# Editing a minibinder against a YubB ferredoxin-like domain

The binder covers an exposed strand of its target, a hydrophobic helix face beside it, and nearby loops bearing aromatic and charged residues. The target is a YubB ferredoxin-like domain-containing protein from Sphingomonadaceae. All structures and outcomes here are computed, not measured.

Target: MEEAGDCLKRLAKQLSGKELLWQAGNEQHPYGPKKGRGRGDGDRLKVLFSERHDMADRVSAHILIGGTLSRGKYPALVQAISNDNPAIDWDGTPFDPTNIPANAPLALMDHEVAWGRFEAIEACCHRLGLHYVRWSNGYIGSFPSIRVVYPGHGEPETFLTTEGDDQIFSIEHIRELGSVEAIEAEYRRAKLNPPPLGLVDDDLIDEVTIHG

Starting 73-residue binder, the first baseline: SMKVRVESEAKGMAVTVRVLSQNEDTAVLDVQFFKNGRLRKERVITVSLKGMTKEEAVFKTAFEGFKTMEKNQ

Predicted structure:
């Protein structure tokens, strides 16, 4: 097996027309970038590579699930929940498939979520067109705390948060938005919640198709 | 788990790619796009490992992501 450092050097030569600063491992870089603004070599790319002993960085996360789902497809969601094995509260109370909240999104959570993602549940929601909102805590040196909003279609939207799930705006982000109106719109998108999770009888699509 | 970050200080841009999972034929990658230290976008994609190693797929994803973000400036 080729070592990752040798692989990176070969690939960097193949994929980049620019000079690279190669580094391996976290926090291993040349003594600070010395290049000033406006110099030709200011376009130099820095590449950092790391590999950890543990396979995943695990953090607290919670997810709200909503939308309309046929009863015939509910077992797929139940299986996804089983695969990720979250609880319905922070004390670890198990999910009961026969008892979902009335007129509310389904809330699930876990203190030890790989990469902060409910991989099976989120993939299931993408397949079935269900909404979700996930918050995940950050892992120092790896990834930030974020809120992910998926409205049942398209691509999820990601927002930077505190550990308390409060949205963060940097001064640079504020300047890019450029107005109070734009900041408020960004906040509203980040704060969207899923609709209630509702199970409906399998529709009559086959009967409608036959009649129409 | 493997992580690669490609960044430009001058442009205030970075792309981070992590391997979330893999099997014989594919890898699932988390791709994060940063501008001036702020996470602007995050995507989870599936890439083929037929004809390339995991390392090659990750580095290619990171560089192509960076070039795409650079063009959209």
């Amino acid at each position: 097996m080729e070592e990752a450092g040798d692989c990176l050097k070969r690939l960097a030569k193949q994929l980049s027309g620019k000079e690279l600063l190669w580094q391996a491992g976290n926090e291993q870089h040349p003594y600070g970038p010395k290049k000033g603004r406006g110099r030709g070599d200011g376009d130099r790319l820095k590449v950092l590579f790391s590999e950890r002993h543990d396979m995943a960085d695990r953090v607290s996360a919670h997810i709200l699930i909503g939308g309309t789902l046929s009863r015939g497809k509910y077992p797929a969601l139940v299986q996804a929940i089983s695969n990720d094995n979250p609880a319905i509260d922070w004390d670890g109370t198990p999910f009961d498939p026969t008892n979902i909240p009335a007129n509310a999104p389904l809330a699930l959570m876990d203190h030890e979520v790989a990469w902060g993602r409910f991989e099976a549940i989120e993939a299931c929601c993408h397949r079935l067109g269900l909404h979700y909102v996930r918050w995940s805590n950050g892992y120092i040196g790896s990834f930030p705390s974020i809120r992910v909003v998926y409205p049942g279609h398209g691509e999820p939207e990601t927002f930077l948060t505190t550990e308390g799930d409060d949205q963060i705006f940097s001064i640079e982000h504020i300047r890019e938005l450029g107005s109070v109106e734009a900041i408020e719109a960004e906040y509203r998108r980040a704060k969207l919640n899923p609709p209630p999770l509702g199970l409906v009888d399998d529709d009559l699509i086959d009967e409608v198709t036959i009649h129409g | 788990s493997m992580k690669v970050r490609v960044e430009s200080e001058a442009k205030g841009m970075a792309v981070t790619v992590r391997v979330l999972s893999q099997n014989e034929d594919t890898a699932v990658l988390d791709v994060q796009f940063f501008k001036n230290g702020r996470l602007r976008k995050e995507r989870v994609i599936t890439v083929s490992l037929k004809g390339m190693t995991k390392e090659e797929a990750v580095f290619k994803t990171a560089f192509e992501g960076f070039k795409t973000m650079e063009k959209n400036q």

Edits always name binder residues.

## Step 1: L39F/E42Y/E55W

The sequence containing L39F/E42Y/E55W is predicted to bind more tightly and becomes the baseline. On the binder's helix, E55 touched only target C7, whereas W55 spreads across target E3, A4, C7 and F49–E51. On strand 4, F39 leaves target T158 for P144, I146 and L160. Y42 trades a salt bridge with target R117 for packing there and a hydrogen bond to R134. Broader burial plausibly helps, though no edit is isolated.

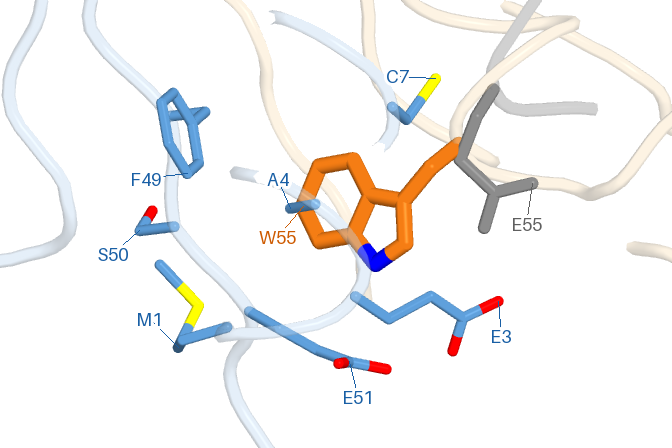
E55W near target A4, C7 and F49, with the old side chain gray, the new one orange and target residues blue. Dashes in these pictures mark polar contacts in a single prediction; only those that persist from model to model count as bonds in the text.

## Step 2: M2I/E7D/L20Y

The M2I/E7D/L20Y variant brings no predicted gain or loss and is set aside. On strand 1, I2 still meets target E51, while the shorter D7 keeps its backbone bond to target K46 but loses the packing. On strand 2, Y20 reaches beyond target W115 to R117 and E119, without net benefit.

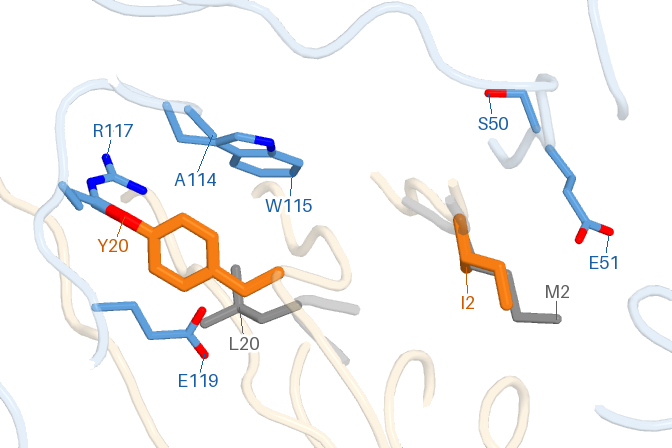
L20Y and M2I with target E51, W115, R117 and E119.

## Step 3: S1Y/V4M

The predicted binding call for S1Y/V4M is a loss. Binder S1 made a backbone hydrogen bond with target R52, and V4 grazed target V47–F49. The variant cannot be placed reliably, so crowding of the paired strands by larger side chains is only a guess.

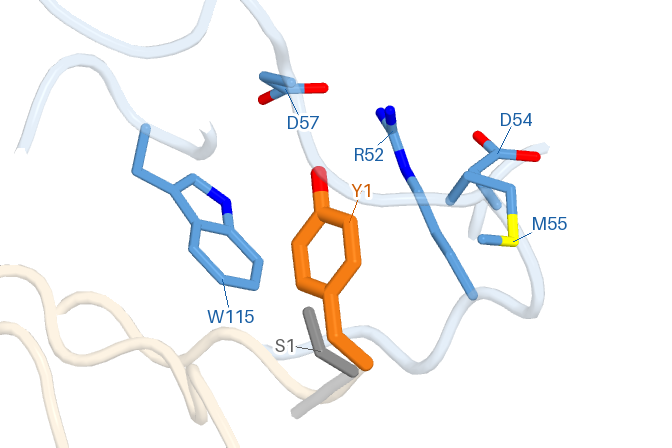
S1Y near target R52, D54 and W115.

## Step 4: E7D/S8T/F63M

Relative to the baseline, E7D/S8T/F63M makes a far poorer binder in the model, with no dependable placement. The helix residue F63 lay against target L8, L15 and V47, and methionine may fill that hydrophobic patch less well. E7D was tolerated in step 2, but S8T, at the end of strand 1, remains a suspect.

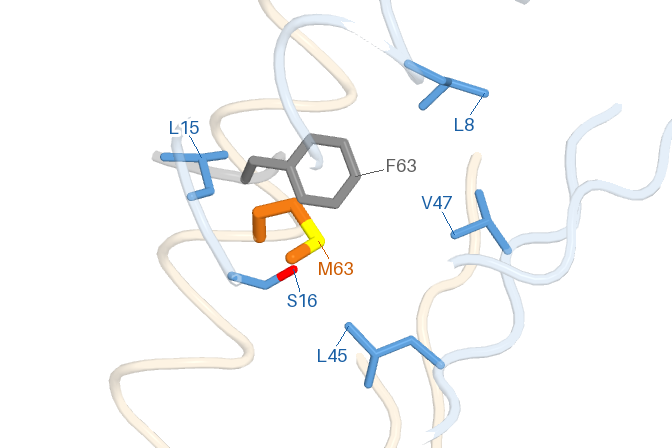
F63M with target L8, L15 and V47.

## Step 5: K35M/F66L

After K35M/F66L, the binder is expected to bind as before, so the baseline stays. Binder K35 only brushed target E176, and M35 finds no lasting partner. L66 rests on target L45 as F66 did, suggesting that this helix position needs no ring.

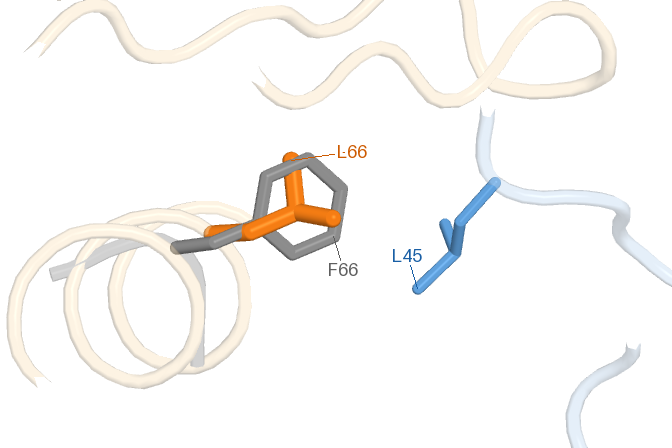
F66L beside target L45.

## Step 6: R40K/V44K

The sequence containing R40K/V44K binds with unchanged predicted tightness and is not kept. On strand 4, K40 preserves the salt bridge to target E176, and K44 adds one to target E119 where valine had no stable contact. Exposed charge pairs often earn little because water competes for them.

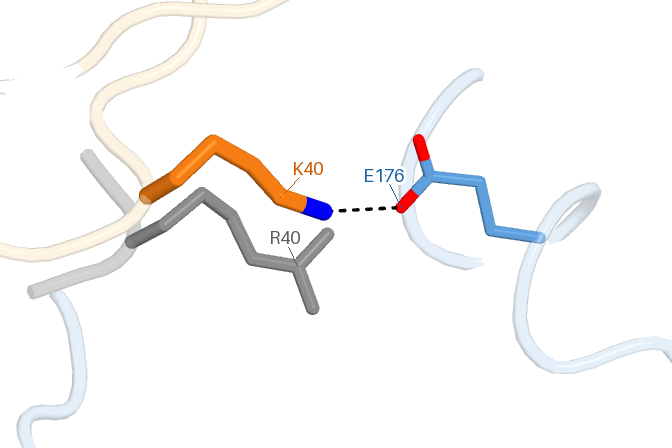
R40K beside target E176.

## Step 7: R5L/E56R/F59Y

The R5L/E56R/F59Y variant is dropped: predicted binding is far worse and its position is uncertain. Binder R5 paired with target L48, and E56 touched target C7. F59 nestled among target L8, L11, V47 and F49, where a tyrosine hydroxyl could be costly to bury, though the edits cannot be separated.

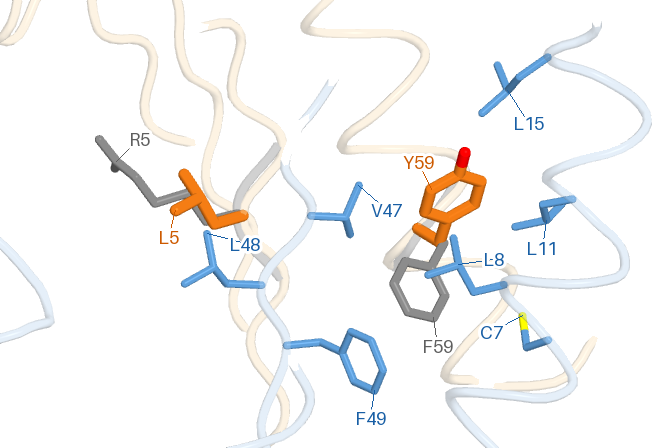
F59Y and R5L, laid onto the earlier pose, with target L8, L11, L48 and F49.

## Step 8: K3E/F59I

The computed binding call for K3E/F59I is no change, and the baseline stands. Binder E3 keeps the backbone bond to target S50 despite the charge reversal. I59 loses target A4 and V47 but retains C7, L8, L11 and F49, so a smaller hydrophobic residue seems adequate.

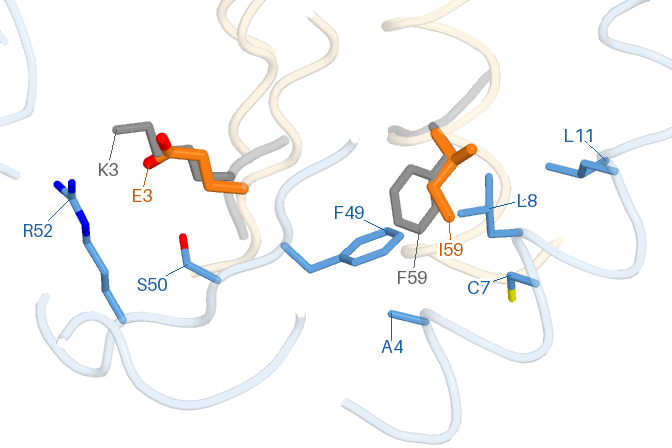
F59I and K3E with target L8, L11, F49 and S50.

## Step 9: R5Y/R38H

Relative to the baseline, R5Y/R38H makes a better predicted binder and is carried forward. Y5 keeps its backbone bond and packing with target L48 and also reaches H29. H38 rests against target E172, where arginine merely skimmed L160 and H173. Binder E7 and G37 now meet target P33, and binder F34 meets target Y31, so engaging this stretch may explain the gain.

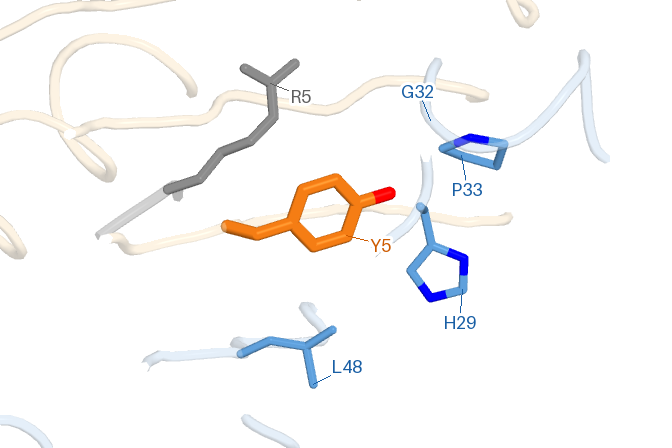
R5Y with target H29, P33 and L48.

## Step 10: Y5R/Y42E

After Y5R/Y42E, the binder is expected to bind more loosely. Both edits restore starting residues. R5 loses target H29, while E42 gives up target P144 and I146, where the tyrosine now sits, for a salt bridge to R117 and a hydrogen bond to T158. At least one tyrosine appears to matter.

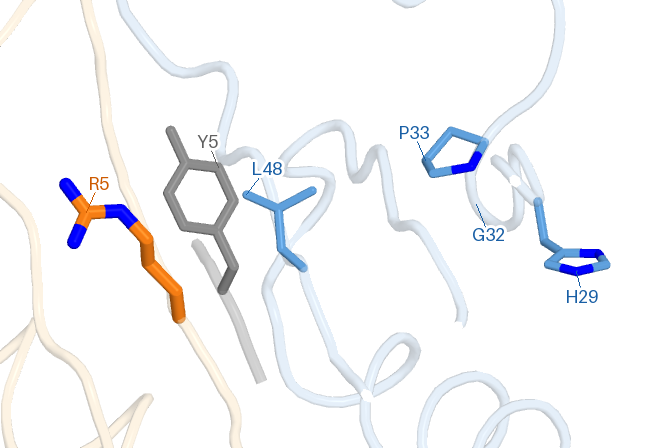
Y5R with target H29, P33 and L48.

## Step 11: A14Y/V28E/F39Y

The sequence containing A14Y/V28E/F39Y is predicted to bind far more loosely, and no trustworthy complex emerges. Binder A14 and V28 lay at the fringe, near target P33 and R117 respectively, while F39 covered target P144 and L160. Added bulk, charge or a hydroxyl facing nonpolar surface could each be responsible.

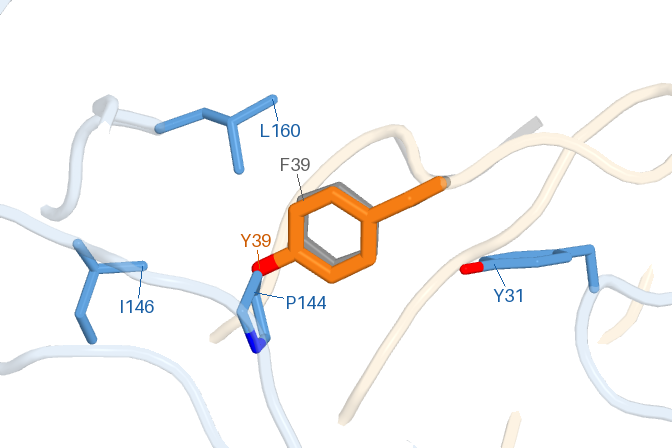
F39Y, laid onto the earlier pose, with target P144, I146 and L160.

## Step 12: A10S/F66W

The A10S/F66W variant shows no predicted gain or loss and is left behind. In a binder loop, S10 adds a hydrogen bond to target D43 where alanine made only glancing contact. W66 meets target L45, just as phenylalanine and leucine did, so size seems unimportant there.

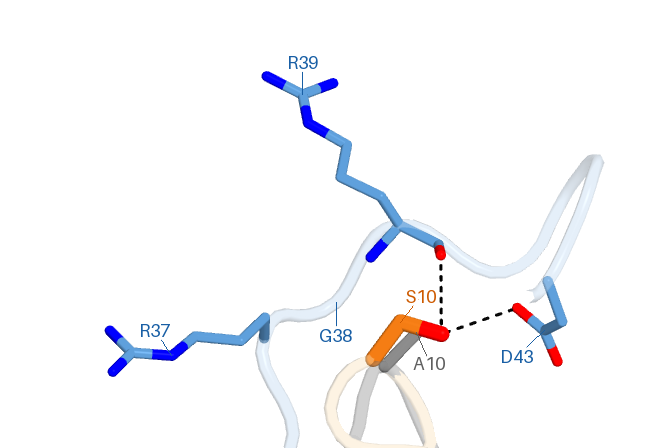
A10S near target G38 and D43.

## Step 13: G12R/Q32K/K35F

The modelled binding call for G12R/Q32K/K35F is a loss. On strand 3, Q32 hydrogen-bonded to the backbone of target S142, whereas K32 only leans on F143. Binder R12 lies close to target K34 and K35, and binder F35 has no steady partner. The lost bond or the added positive charge may be the cost.

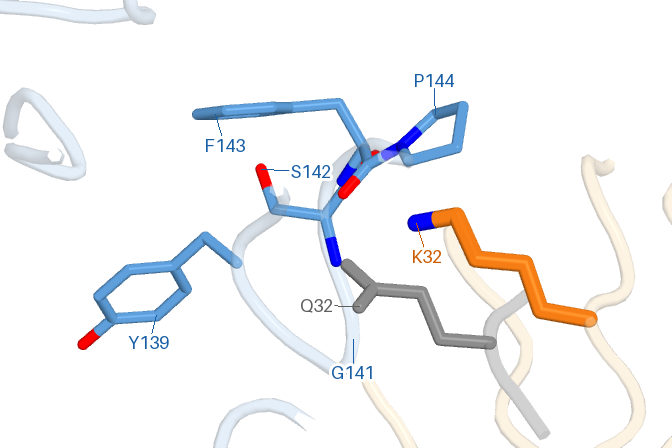
Q32K with target S142 and F143.

## Step 14: E7R/E9K/V28Y

Relative to the baseline, E7R/E9K/V28Y makes a poorer predicted binder, and the pose moves. R7 keeps the backbone bond to target K46 but sets a positive charge beside that lysine, a plausible repulsion. Binder K9 and Y28 make little contact, and links to target Y31 and P33 disappear.

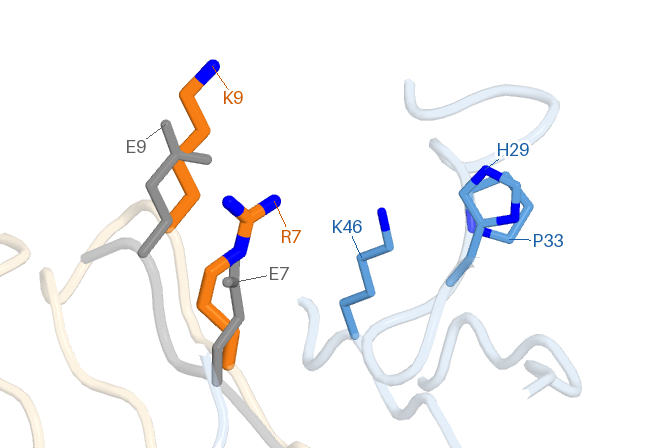
E7R and E9K with target H29, P33 and K46.

## Step 15: K35N/Y42F/F59D

After K35N/Y42F/F59D, the binder is expected to bind far more loosely, with no credible docking. Binder K35 was peripheral, and F42 retains the ring that met target P144 and I146. The likeliest cause is D59, which would bury a charge among target L8, L11 and F49.

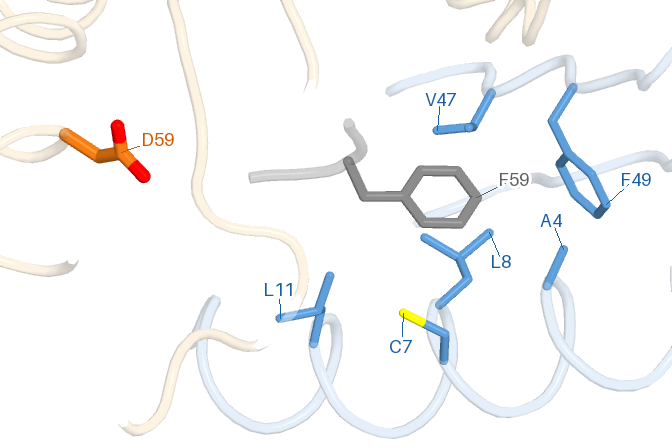
F59D, laid onto the earlier pose, with target L8, L11 and F49.

## Step 16: F39M/E56R

The sequence containing F39M/E56R is predicted to bind far more tightly and becomes the baseline. M39 keeps target P144 but loses L160. R56 leaves target C7 and sits near the like-charged R10, while binder R18 gains a hydrogen bond to the backbone of target S142. These contacts do not explain so large a gain. E56R also appeared in step 7, so it is not ruinous in every setting.

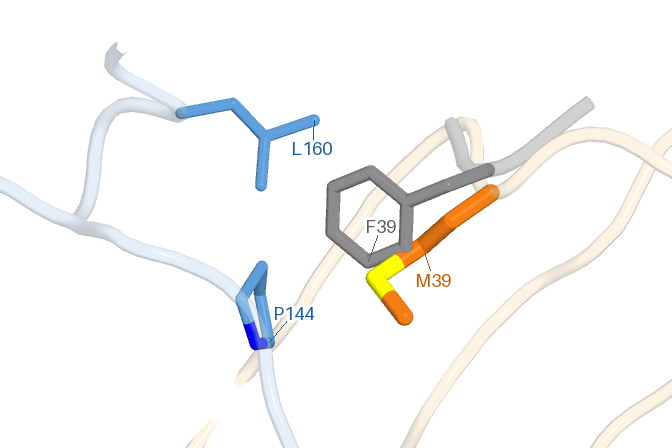
F39M with target P144 and L160.

## The resulting design

The best design comes from step 16 and carries R5Y/R38H/L39M/E42Y/E55W/E56R relative to the start. It is predicted to bind far better than the start, with a confidently modelled interface.

Final sequence: SMKVYVESEAKGMAVTVRVLSQNEDTAVLDVQFFKNGHMRKYRVITVSLKGMTKWRAVFKTAFEGFKTMEKNQ

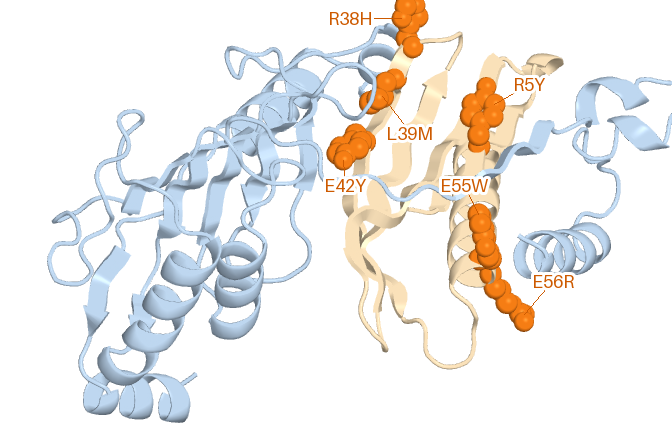
The whole final complex, with the target pale blue, the binder pale orange and side chains changed from the start as orange spheres.

## What this target wants

The predictions favor backbone pairing of binder positions 1, 3, 5 and 7 with target R52, S50, L48 and K46. Beside this, they favor a hydrophobic helix face over the target's first helix and V47/F49: tryptophan at 55, phenylalanine or isoleucine at 59, and phenylalanine at 63. Position 66 accepts hydrophobic residues of varied size.

The favored designs also have tyrosines at 5 and 42, a nonpolar residue at 39 against target P144, and glutamine at 32 bonding to target S142. Methionine at 39 with arginine at 56 fares best, for unclear reasons.

The predictions argue against polar groups at 59, positive charge at 7 and extra bulk at 1 and 4, although each was tested alongside other edits. Extra polar contacts from positions 10 and 44 bring no evident benefit.